# Designing an antibody Fv against the Acidianus KEOPS Pcc1-like subunit

The target is the Pcc1-like subunit of the KEOPS complex from Acidianus: MKANIKIVADSYYAKEIVESMKIDNVDIPKGMDIKMSYTKNQIIVELSIEVTSSKSILTLRNTADEILEQITLLNNLLQKKDR

The starting Fv, numbered sequentially along each chain, is: VH: EVKLEESGGGLVQPGGSMKLSCAASGFSVRVFKMDWVRQSPEKGLEWVAEIGKFSQNPAIHYAESVKGRFTVSRDDSKSSVYLQMNSLRAEDTGIYYCSGILRMYWGQGTLVTVSA VL: QVVLTQSPGIMSASPGEKVTITCSASSSSGGYYWFQQKPGTSPKLWIYSTSNLMSGVPARFRGSGSGTSYSLTISRMEAEDAATYYCQQRSKGTRTFGGGTKLEIK

Folding the sequences together gives this model.
């Protein structure tokens, strides 16, 4: 059984954020898949995990929260550097 | 404002030990990979260690030259990353930087001198 | 074990001159990064994922490459571009820096 989360975030820096983050997503928790893509102005992240216990759902939720924190911080930092 | 600040460097004899700290502000260290990178005139920049971003089971990696002697760790409640260095050698001499947020931010570095 | 060889080790360029710095890998994989470092300061991420300029990097800089051959190019050298440049490869099994290229202004 798989569980999924899809994140869609608006950003003028979608390409920069996604390309920067892709390299760091190589040590993914066991049983999880993370796919990142972008449009001109949106970041799209699709997470899935094979559910083997209640721990699997917690891992999925925590990973999604961490990705959101990363996107939010990166977007804010890139906006400030453009000033 | 994002800041990284290294501390704990100094003079140490070969075979000695030293613990470096990297204090982070403006972000949570648990959500980004954090690296230790050292620099010497002879070798330039040399990656040392990495601690991963997933707090439940962070991946930890070491350069072959330090494996078994150095230990990287973090304390998320103190927004800090540490490098415990044991069995120090002359070739470990250099400026030690911590780096994070996809290598966008670096501290000022802390000097480690291993000399008899 | 991946080895990154930067060439040249040191070079000088006059203002307005085109500059090319190369980074050759012993094997292909991973992402490629460039860092700029001026004396007495920490390295700065300059170019990520081969060709993407960090915010605030002048448009005269360009990154390119594929496979085992990568380069950083400055279309017109400026005095402020004098620095040491390092390439880095990052992948599952490697985080290797090149030996650096010191770029001086004439």
């Amino acid at each position: 059984m798989k569980a999924n989360i899809k994140i869609v975030a608006d950003s003028y820096y979608a390409k920069e954020i996604v390309e920067s983050m892709k390299i760091d997503n190589v040590d993914i928790p066991k049983g999880m898949d993370i796919k990142m893509s972008y449009t001109k102005n949106q970041i799209i992240v699709e997470l899935s995990i094979e559910v083997t216990s209640s721990k699997s759902i917690l891992t999925l939720r925590n990973t999604a929260d961490e990705i959101l924190e990363q996107i939010t911080l990166l977007n804010n930092l890139l906006q400030k550097k453009d000033r | 404002e994002v800041k990284l600040e290294e501390s704990g460097g100094g003079l140490v004899q070969p075979g000695g030990s030293m613990k470096l700290s990297c204090a982070a502000s403006g972000f949570s260290v648990r959500v980004f990979k954090m690296d230790w990178v050292r620099q010497s005139p002879e070798k330039g920049l040399e990656w040392v260690a990495e601690i991963g971003k997933f707090s439940q089971n962070p991946a930890i990696h070491y350069a072959e030259s330090v494996k078994g002697r150095f230990t990287v760790s973090r304390d998320d409640s103190k927004s800090s990353v540490y490098l415990q260095m044991n069995s120090l050698r002359a070739e470990d001499t250099g400026i030690y930087y911590c780096s994070g947020i996809l290598r966008m931010y670096w501290g000022q570095g802390t000097l480690v001198t291993v000399s008899a | 074990q991946v080895v990154l060889t930067q060439s040249p080790g040191i070079m000088s360029a006059s203002p307005g001159e085109k500059v090319t710095i190369t980074c050759s890998a012993s094997s292909s994989s991973g992402g490629y990064y460039w860092f700029q470092q001026k004396p007495g300061t920490s390295p700065k991420l300059w170019i990520y994922s081969t060709s993407n300029l960090m915010s605030g990097v002048p448009a005269r800089f360009r990154g390119s490459g594929s496979g085992t051959s990568y380069s950083l190019t400055i279309s017109r050298m400026e005095a402020e571009d004098a620095a040491t440049y390092y390439c880095q490869q990052r992948s599952k099994g490697t985080r290797t820096f090149g030996g650096g290229t010191k770029l001086e202004i004439k």

Every structure and binding effect described here is computed, and none has been measured.

## The light-chain rim and the heavy-chain loops

Is binding stronger or weaker with light-chain G31Y? Neither; it is predicted to be about equal. In CDR-L1, glycine only grazes target I23, while tyrosine rests against it. Hydrogen bonds shift elsewhere, and the added contact brings no net benefit. The starting design remains the parent, the best design so far, on which the next step builds.

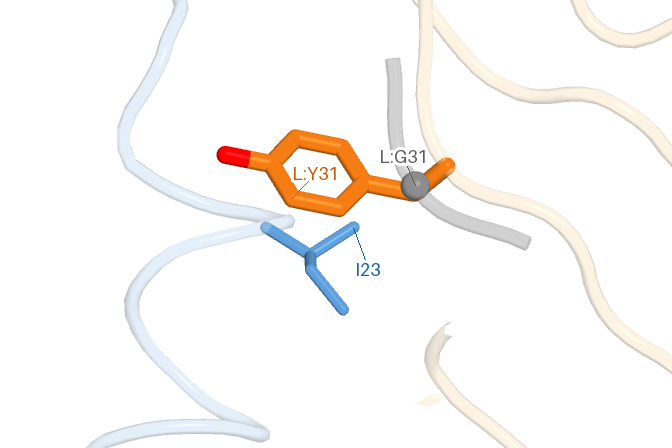
Light-chain G31Y beside target I23, with the old residue gray, the new one orange and the target's residues blue. The close-ups each come from a single predicted structure, whose polar contacts are dashed; the text follows the consensus of the predictions, so the two can differ.

What does light-chain S55Y do to complex formation? It is predicted to leave it unaffected. This CDR-L2 serine hydrogen-bonds to target D82, whereas tyrosine lies against target K81 and D82, apparently an even trade.

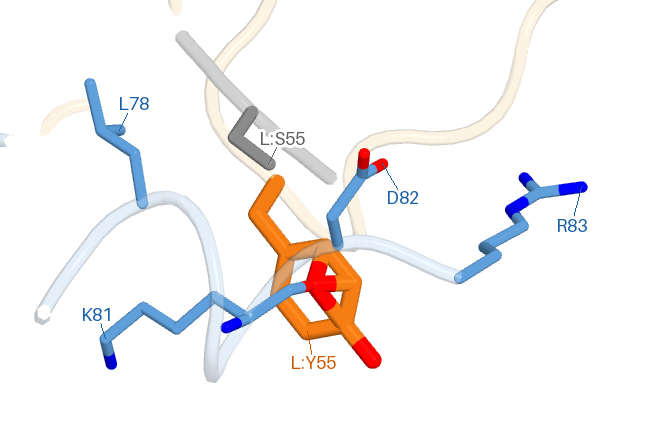
Light-chain S55Y with target L78, K81, D82 and R83.

Would heavy-chain F32T/F54Y make the binder better? Probably not; it looks worse. In CDR-H1, F32 covers target Q70, L73 and L74, but threonine scarcely reaches Q70, and heavy-chain V31 loses its backbone hydrogen bond to that residue. In CDR-H2, the new tyrosine finds target P29 and T63. Lost helix packing is the likelier cause, though this step cannot separate the substitutions.

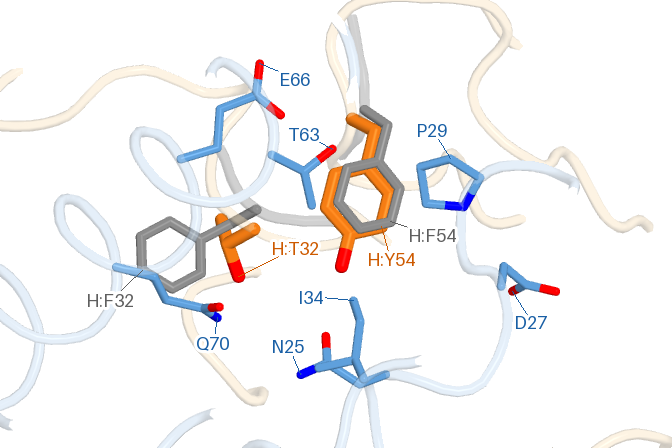
Heavy-chain F32T/F54Y with target residues including P29, T63, E66 and Q70.

Does binding go down after light-chain S49Q? Yes, it is predicted to fall. The longer CDR-L2 side chain meets target E19, which serine only brushes. However, heavy-chain L102 loses target M21 and light-chain Y33 loses target I23, hydrophobic contacts that may be worth more.

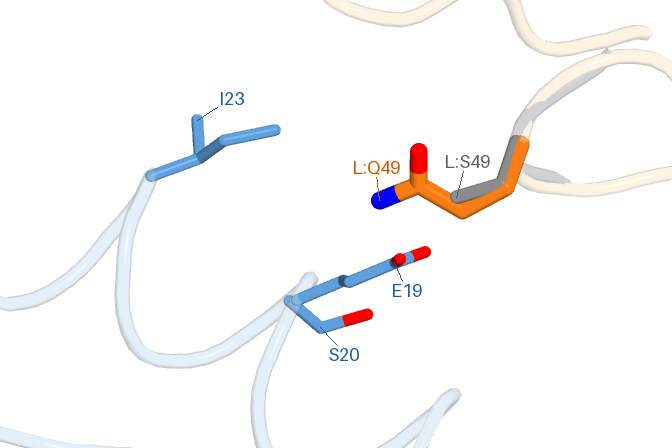
Light-chain S49Q near target E19, S20 and I23, with the old binder laid onto the new pose.

Does heavy-chain M104D with light-chain S55D improve binding or spoil it? It is predicted to spoil it badly. The CDR-H3 methionine's contact with target L74 and the serine's hydrogen bond to target D82 both vanish, and neither aspartate finds a lasting partner. Negative charge plausibly suits neither a leucine neighbour nor an acidic one, but the blame cannot be divided.

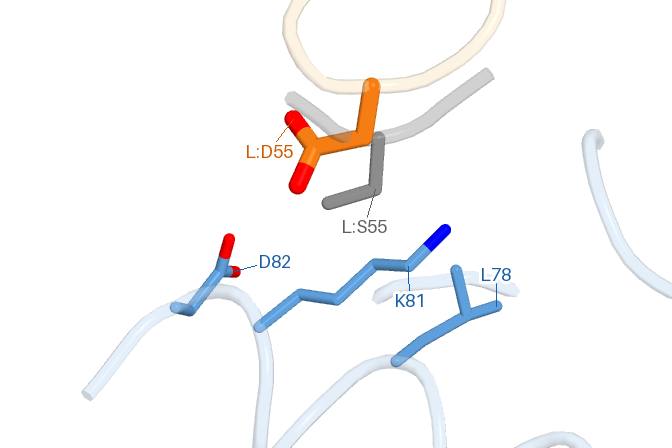
Light-chain S55D with target L78, K81 and D82.

Relative to the parent, would heavy-chain E50Y raise or lower binding? Lower it, the prediction says. This CDR-H2 glutamate sits near target D27, so replacing it removes a pairing of like charges. Yet tyrosine makes no stable target contact, and the mixed gains and losses elsewhere do not clearly explain the decline.

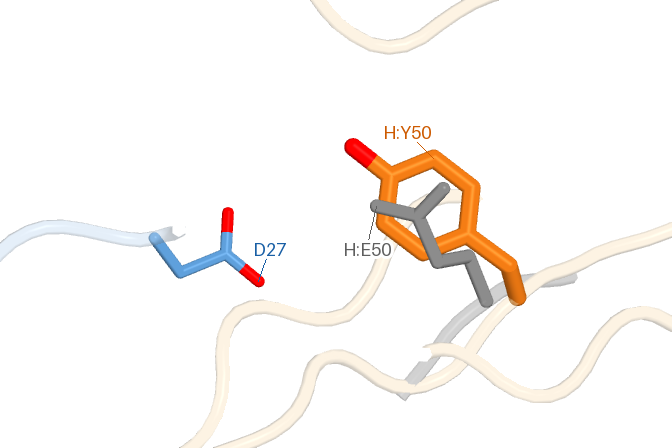
Heavy-chain E50Y with target D27.

## CDR-H3 and the surrounding loops

Stronger or weaker: which describes binding with heavy-chain M104F? Weaker, as modelled. Phenylalanine keeps methionine's contact with target L74 and adds target S20 and L78, so the contacts alone do not explain the result. A rigid ring may fit here less comfortably than a flexible chain.

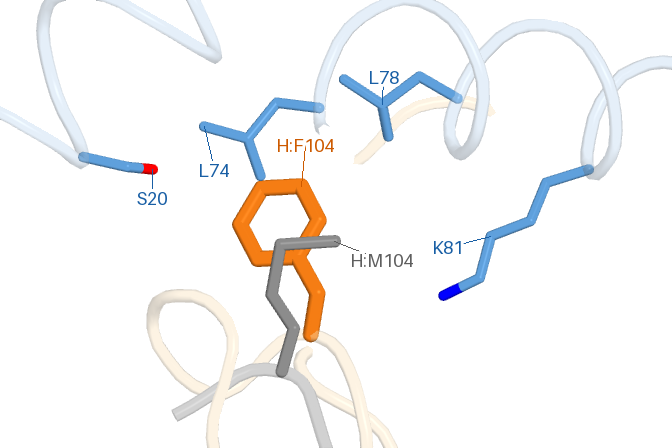
Heavy-chain M104F with target S20, L74, L78 and K81.

How does complex formation respond to light-chain S55L? It is predicted to stay about the same. Leucine exchanges the hydrogen bond to target D82 for contact with target L78, K81 and D82. As with tyrosine, that bond seems replaceable.

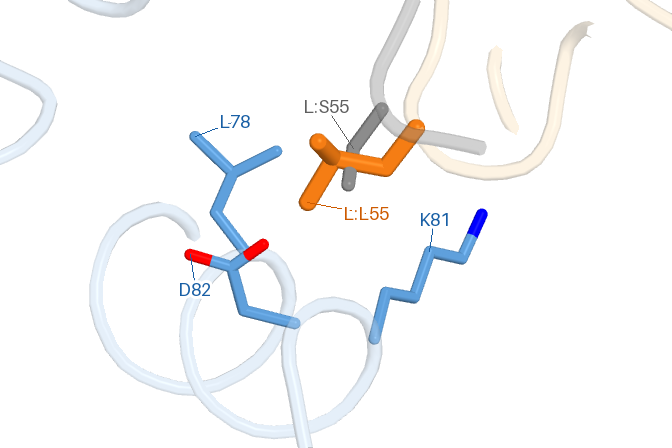
Light-chain S55L with target L78, K81 and D82.

Would heavy-chain F54Q/L102H give a better binder? Probably not; it looks unchanged. Glutamine gives up only a glancing contact with target E66. In CDR-H3, histidine takes over leucine's place against target S20, M21, D24 and L74, suggesting that this partly polar site accepts either.

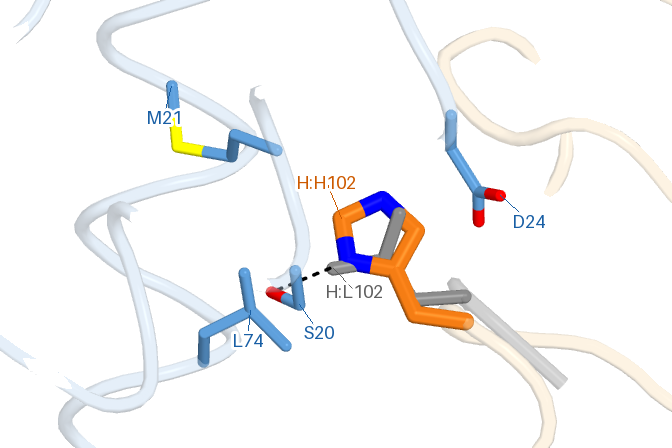
Heavy-chain L102H with target S20, M21, D24 and L74.

Does binding drop with heavy-chain F54K and light-chain S55Q? No, it is expected to stay level. Lysine finds no regular partner where phenylalanine hardly had one. Glutamine preserves the hydrogen bond to target D82 and also touches target K81, without evident benefit.

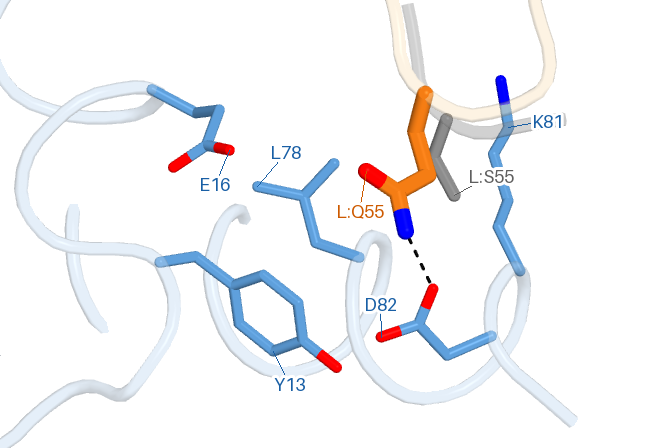
Light-chain S55Q with target residues including L78, K81 and D82.

Does heavy-chain F32Y/S55D tend to help binding or harm it? The predicted harm is large. The complex has no reliable modelled arrangement, so new contacts cannot be described. A hydroxyl may be unwelcome where F32 meets target Q70, L73 and L74, or the CDR-H2 aspartate may repel target E66, which serine skims. Either could contribute.

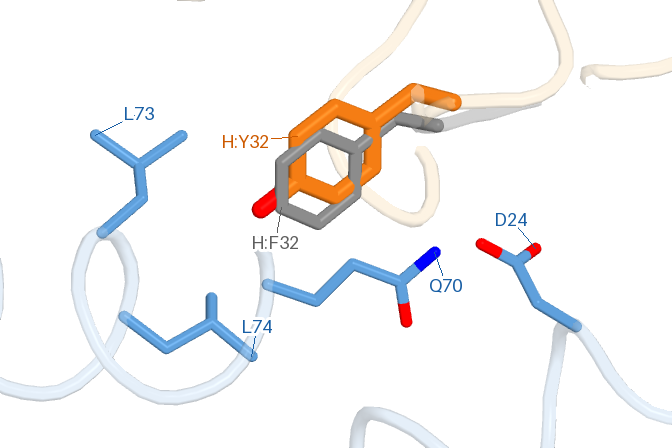
Heavy-chain F32Y with target D24, Q70, L73 and L74.

Should we expect heavy-chain K53M/L102H to raise or lower binding? It is predicted to raise it, and both substitutions enter the parent. In CDR-H2, lysine's hydrogen bond to target N25 gives way to methionine lying along target D24 and N25. Histidine keeps leucine's contacts except target M21 and adds a hydrogen bond to target D24. Since L102H was neutral alongside F54Q, methionine may matter more, but this step does not isolate it.

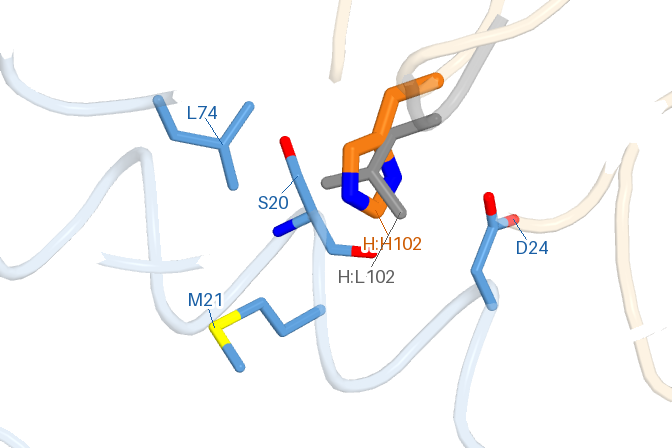
Heavy-chain L102H among target S20, M21, D24 and L74.

Is the heavy-chain Y105W variant a stronger or weaker binder? Far weaker, by prediction. Both rings touch target L77 from CDR-H3, but heavy-chain H61 loses its hydrogen bond to target D27, and light-chain Y33 parts from target I23. The bulkier ring may shift how the whole Fv sits.

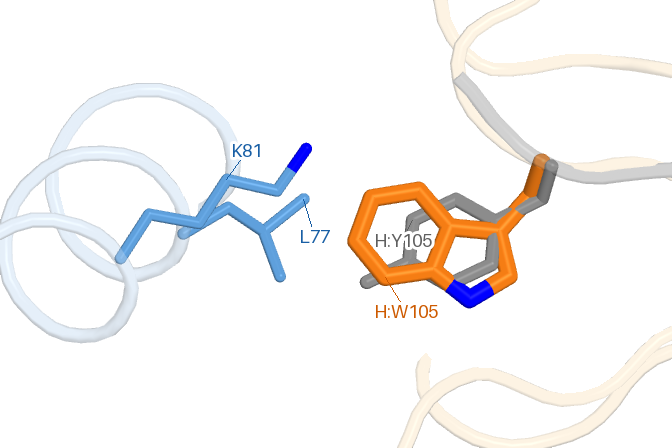
Heavy-chain Y105W with target L77 and K81.

What would you predict for complex formation with heavy-chain I101V? It is computed to be favoured, and valine joins the parent. The shorter CDR-H3 residue keeps target L73 and releases target L77. Next door, heavy-chain H102 gains target M21 and moves its hydrogen bond from target D24 to S20. Trimming one side chain perhaps lets the loop settle better.

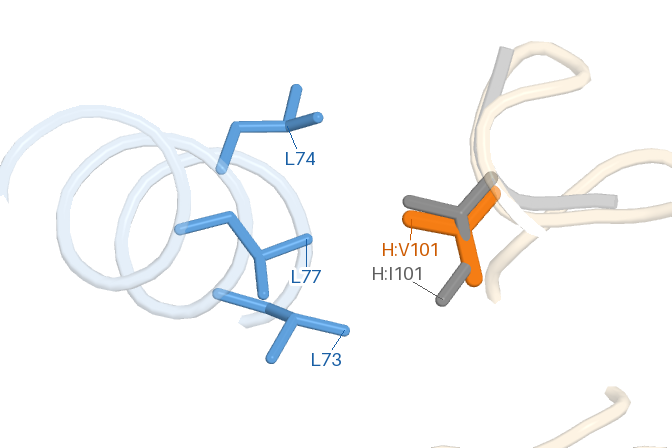
Heavy-chain I101V with target L73, L74 and L77.

## The target's acidic residues and leucine patch

Would heavy-chain F54L with light-chain G31D improve the binder? Probably not; it looks far worse. In this parent, F54 rests on target P29 and T63, and leucine trades those contacts for a backbone hydrogen bond to target E66. The aspartate, like glycine, hardly meets target I23, but it brings negative charge toward an acidic surface. Either substitution could be responsible.

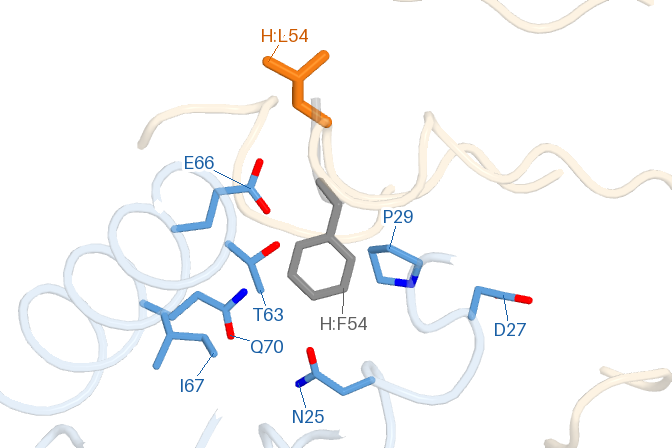
Heavy-chain F54L with target residues including P29, T63 and E66.

Does binding fall after heavy-chain F32L? Yes, it is predicted to fall sharply. Leucine retains target Q70 and L73 but misses target L74, which heavy-chain M104 also loses. Here position 32 changes alone, and the result suggests that it needs phenylalanine's shape and reach as well as its hydrophobicity.

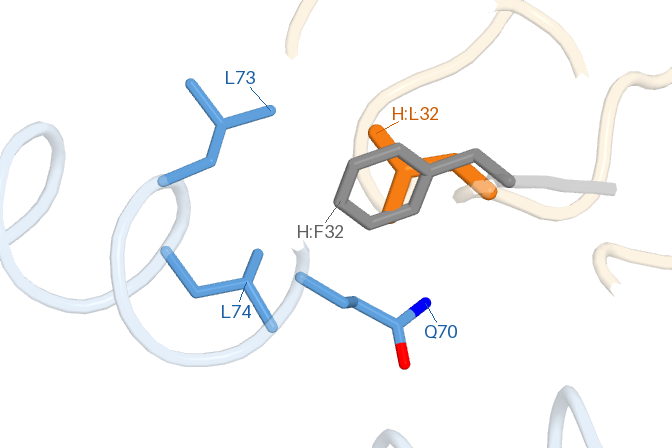
Heavy-chain F32L with target Q70, L73 and L74.

Does heavy-chain M53K improve or spoil binding? It is expected to spoil it. Lysine recovers its hydrogen bond to target N25 but gives up methionine's packing against target D24 and N25. Even a salt bridge from heavy-chain K33 to target D27 does not compensate. This reversal isolates position 53 and supports methionine's own contribution.

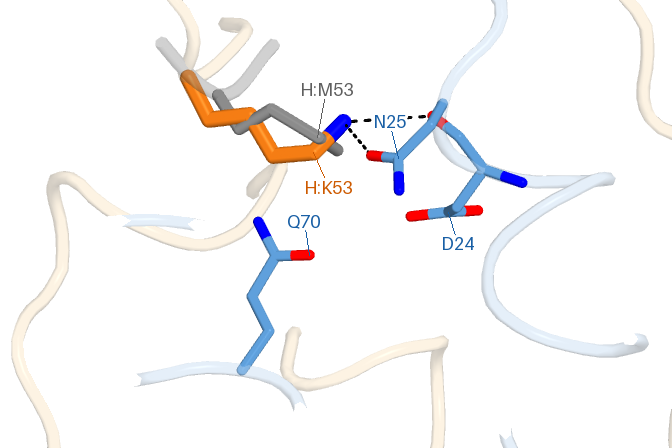
Heavy-chain M53K with target D24, N25 and Q70.

Compared with the parent, would heavy-chain M104R raise or lower binding? It is predicted to raise it, and arginine is kept. Like methionine, it lies against target L74, but it also forms a salt bridge with target E16 and a hydrogen bond to target S20. A flexible stem with a positive tip seems to serve both halves of this site, as neither aspartate nor phenylalanine can.

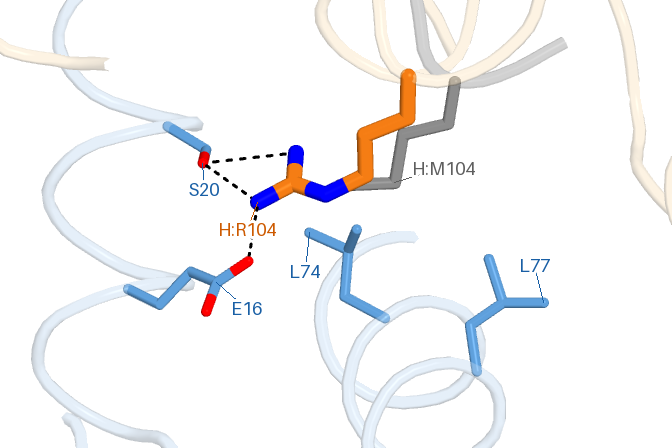
Heavy-chain M104R with target E16, S20, L74 and L77.

## The whole interface

The best design carries heavy-chain K53M/I101V/L102H/M104R and is predicted to bind far better than the start, with a confidently modelled interface: VH: EVKLEESGGGLVQPGGSMKLSCAASGFSVRVFKMDWVRQSPEKGLEWVAEIGMFSQNPAIHYAESVKGRFTVSRDDSKSSVYLQMNSLRAEDTGIYYCSGVHRRYWGQGTLVTVSA VL: QVVLTQSPGIMSASPGEKVTITCSASSSSGGYYWFQQKPGTSPKLWIYSTSNLMSGVPARFRGSGSGTSYSLTISRMEAEDAATYYCQQRSKGTRTFGGGTKLEIK

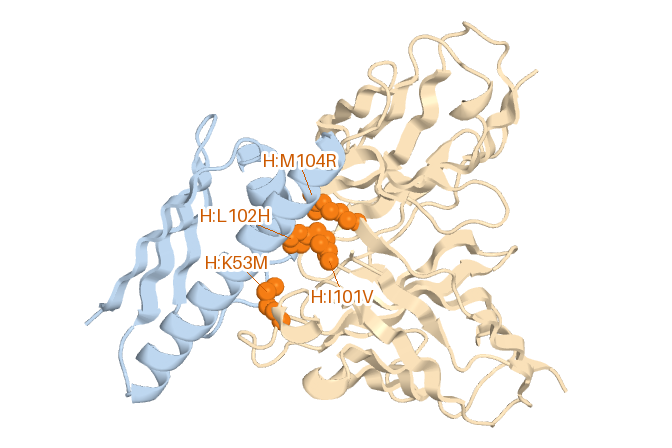
The final complex, with the target pale blue, the binder pale orange and side chains that differ from the start as orange spheres.

What does this target want from a binder? The predictions favour closely fitted hydrophobic side chains over its helical L73 and L77, supplied by heavy-chain F27, F32, V101 and Y105. Among these, phenylalanine is preferred at 32, valine over isoleucine at 101, and tyrosine over tryptophan at 105.

Around target E16, S20 and D24, they favour a mixture of packing and well-placed positive charge. Heavy-chain R103 pairs with target D24, and heavy-chain R104 reaches target E16 while covering target L74. Histidine fits at heavy-chain 102, though its separate benefit is unproven. Positive charge does not help everywhere, since heavy-chain 53 does better with methionine than lysine.

The predictions argue against a smaller residue at heavy-chain 32, phenylalanine at heavy-chain 104, heavy-chain E50Y and light-chain S49Q. Every design with an added aspartate fares far worse, although each also carries another substitution. Light-chain 55 tolerates varied uncharged residues and light-chain 31 accepts tyrosine, but extra contact at these edges brings no predicted gain.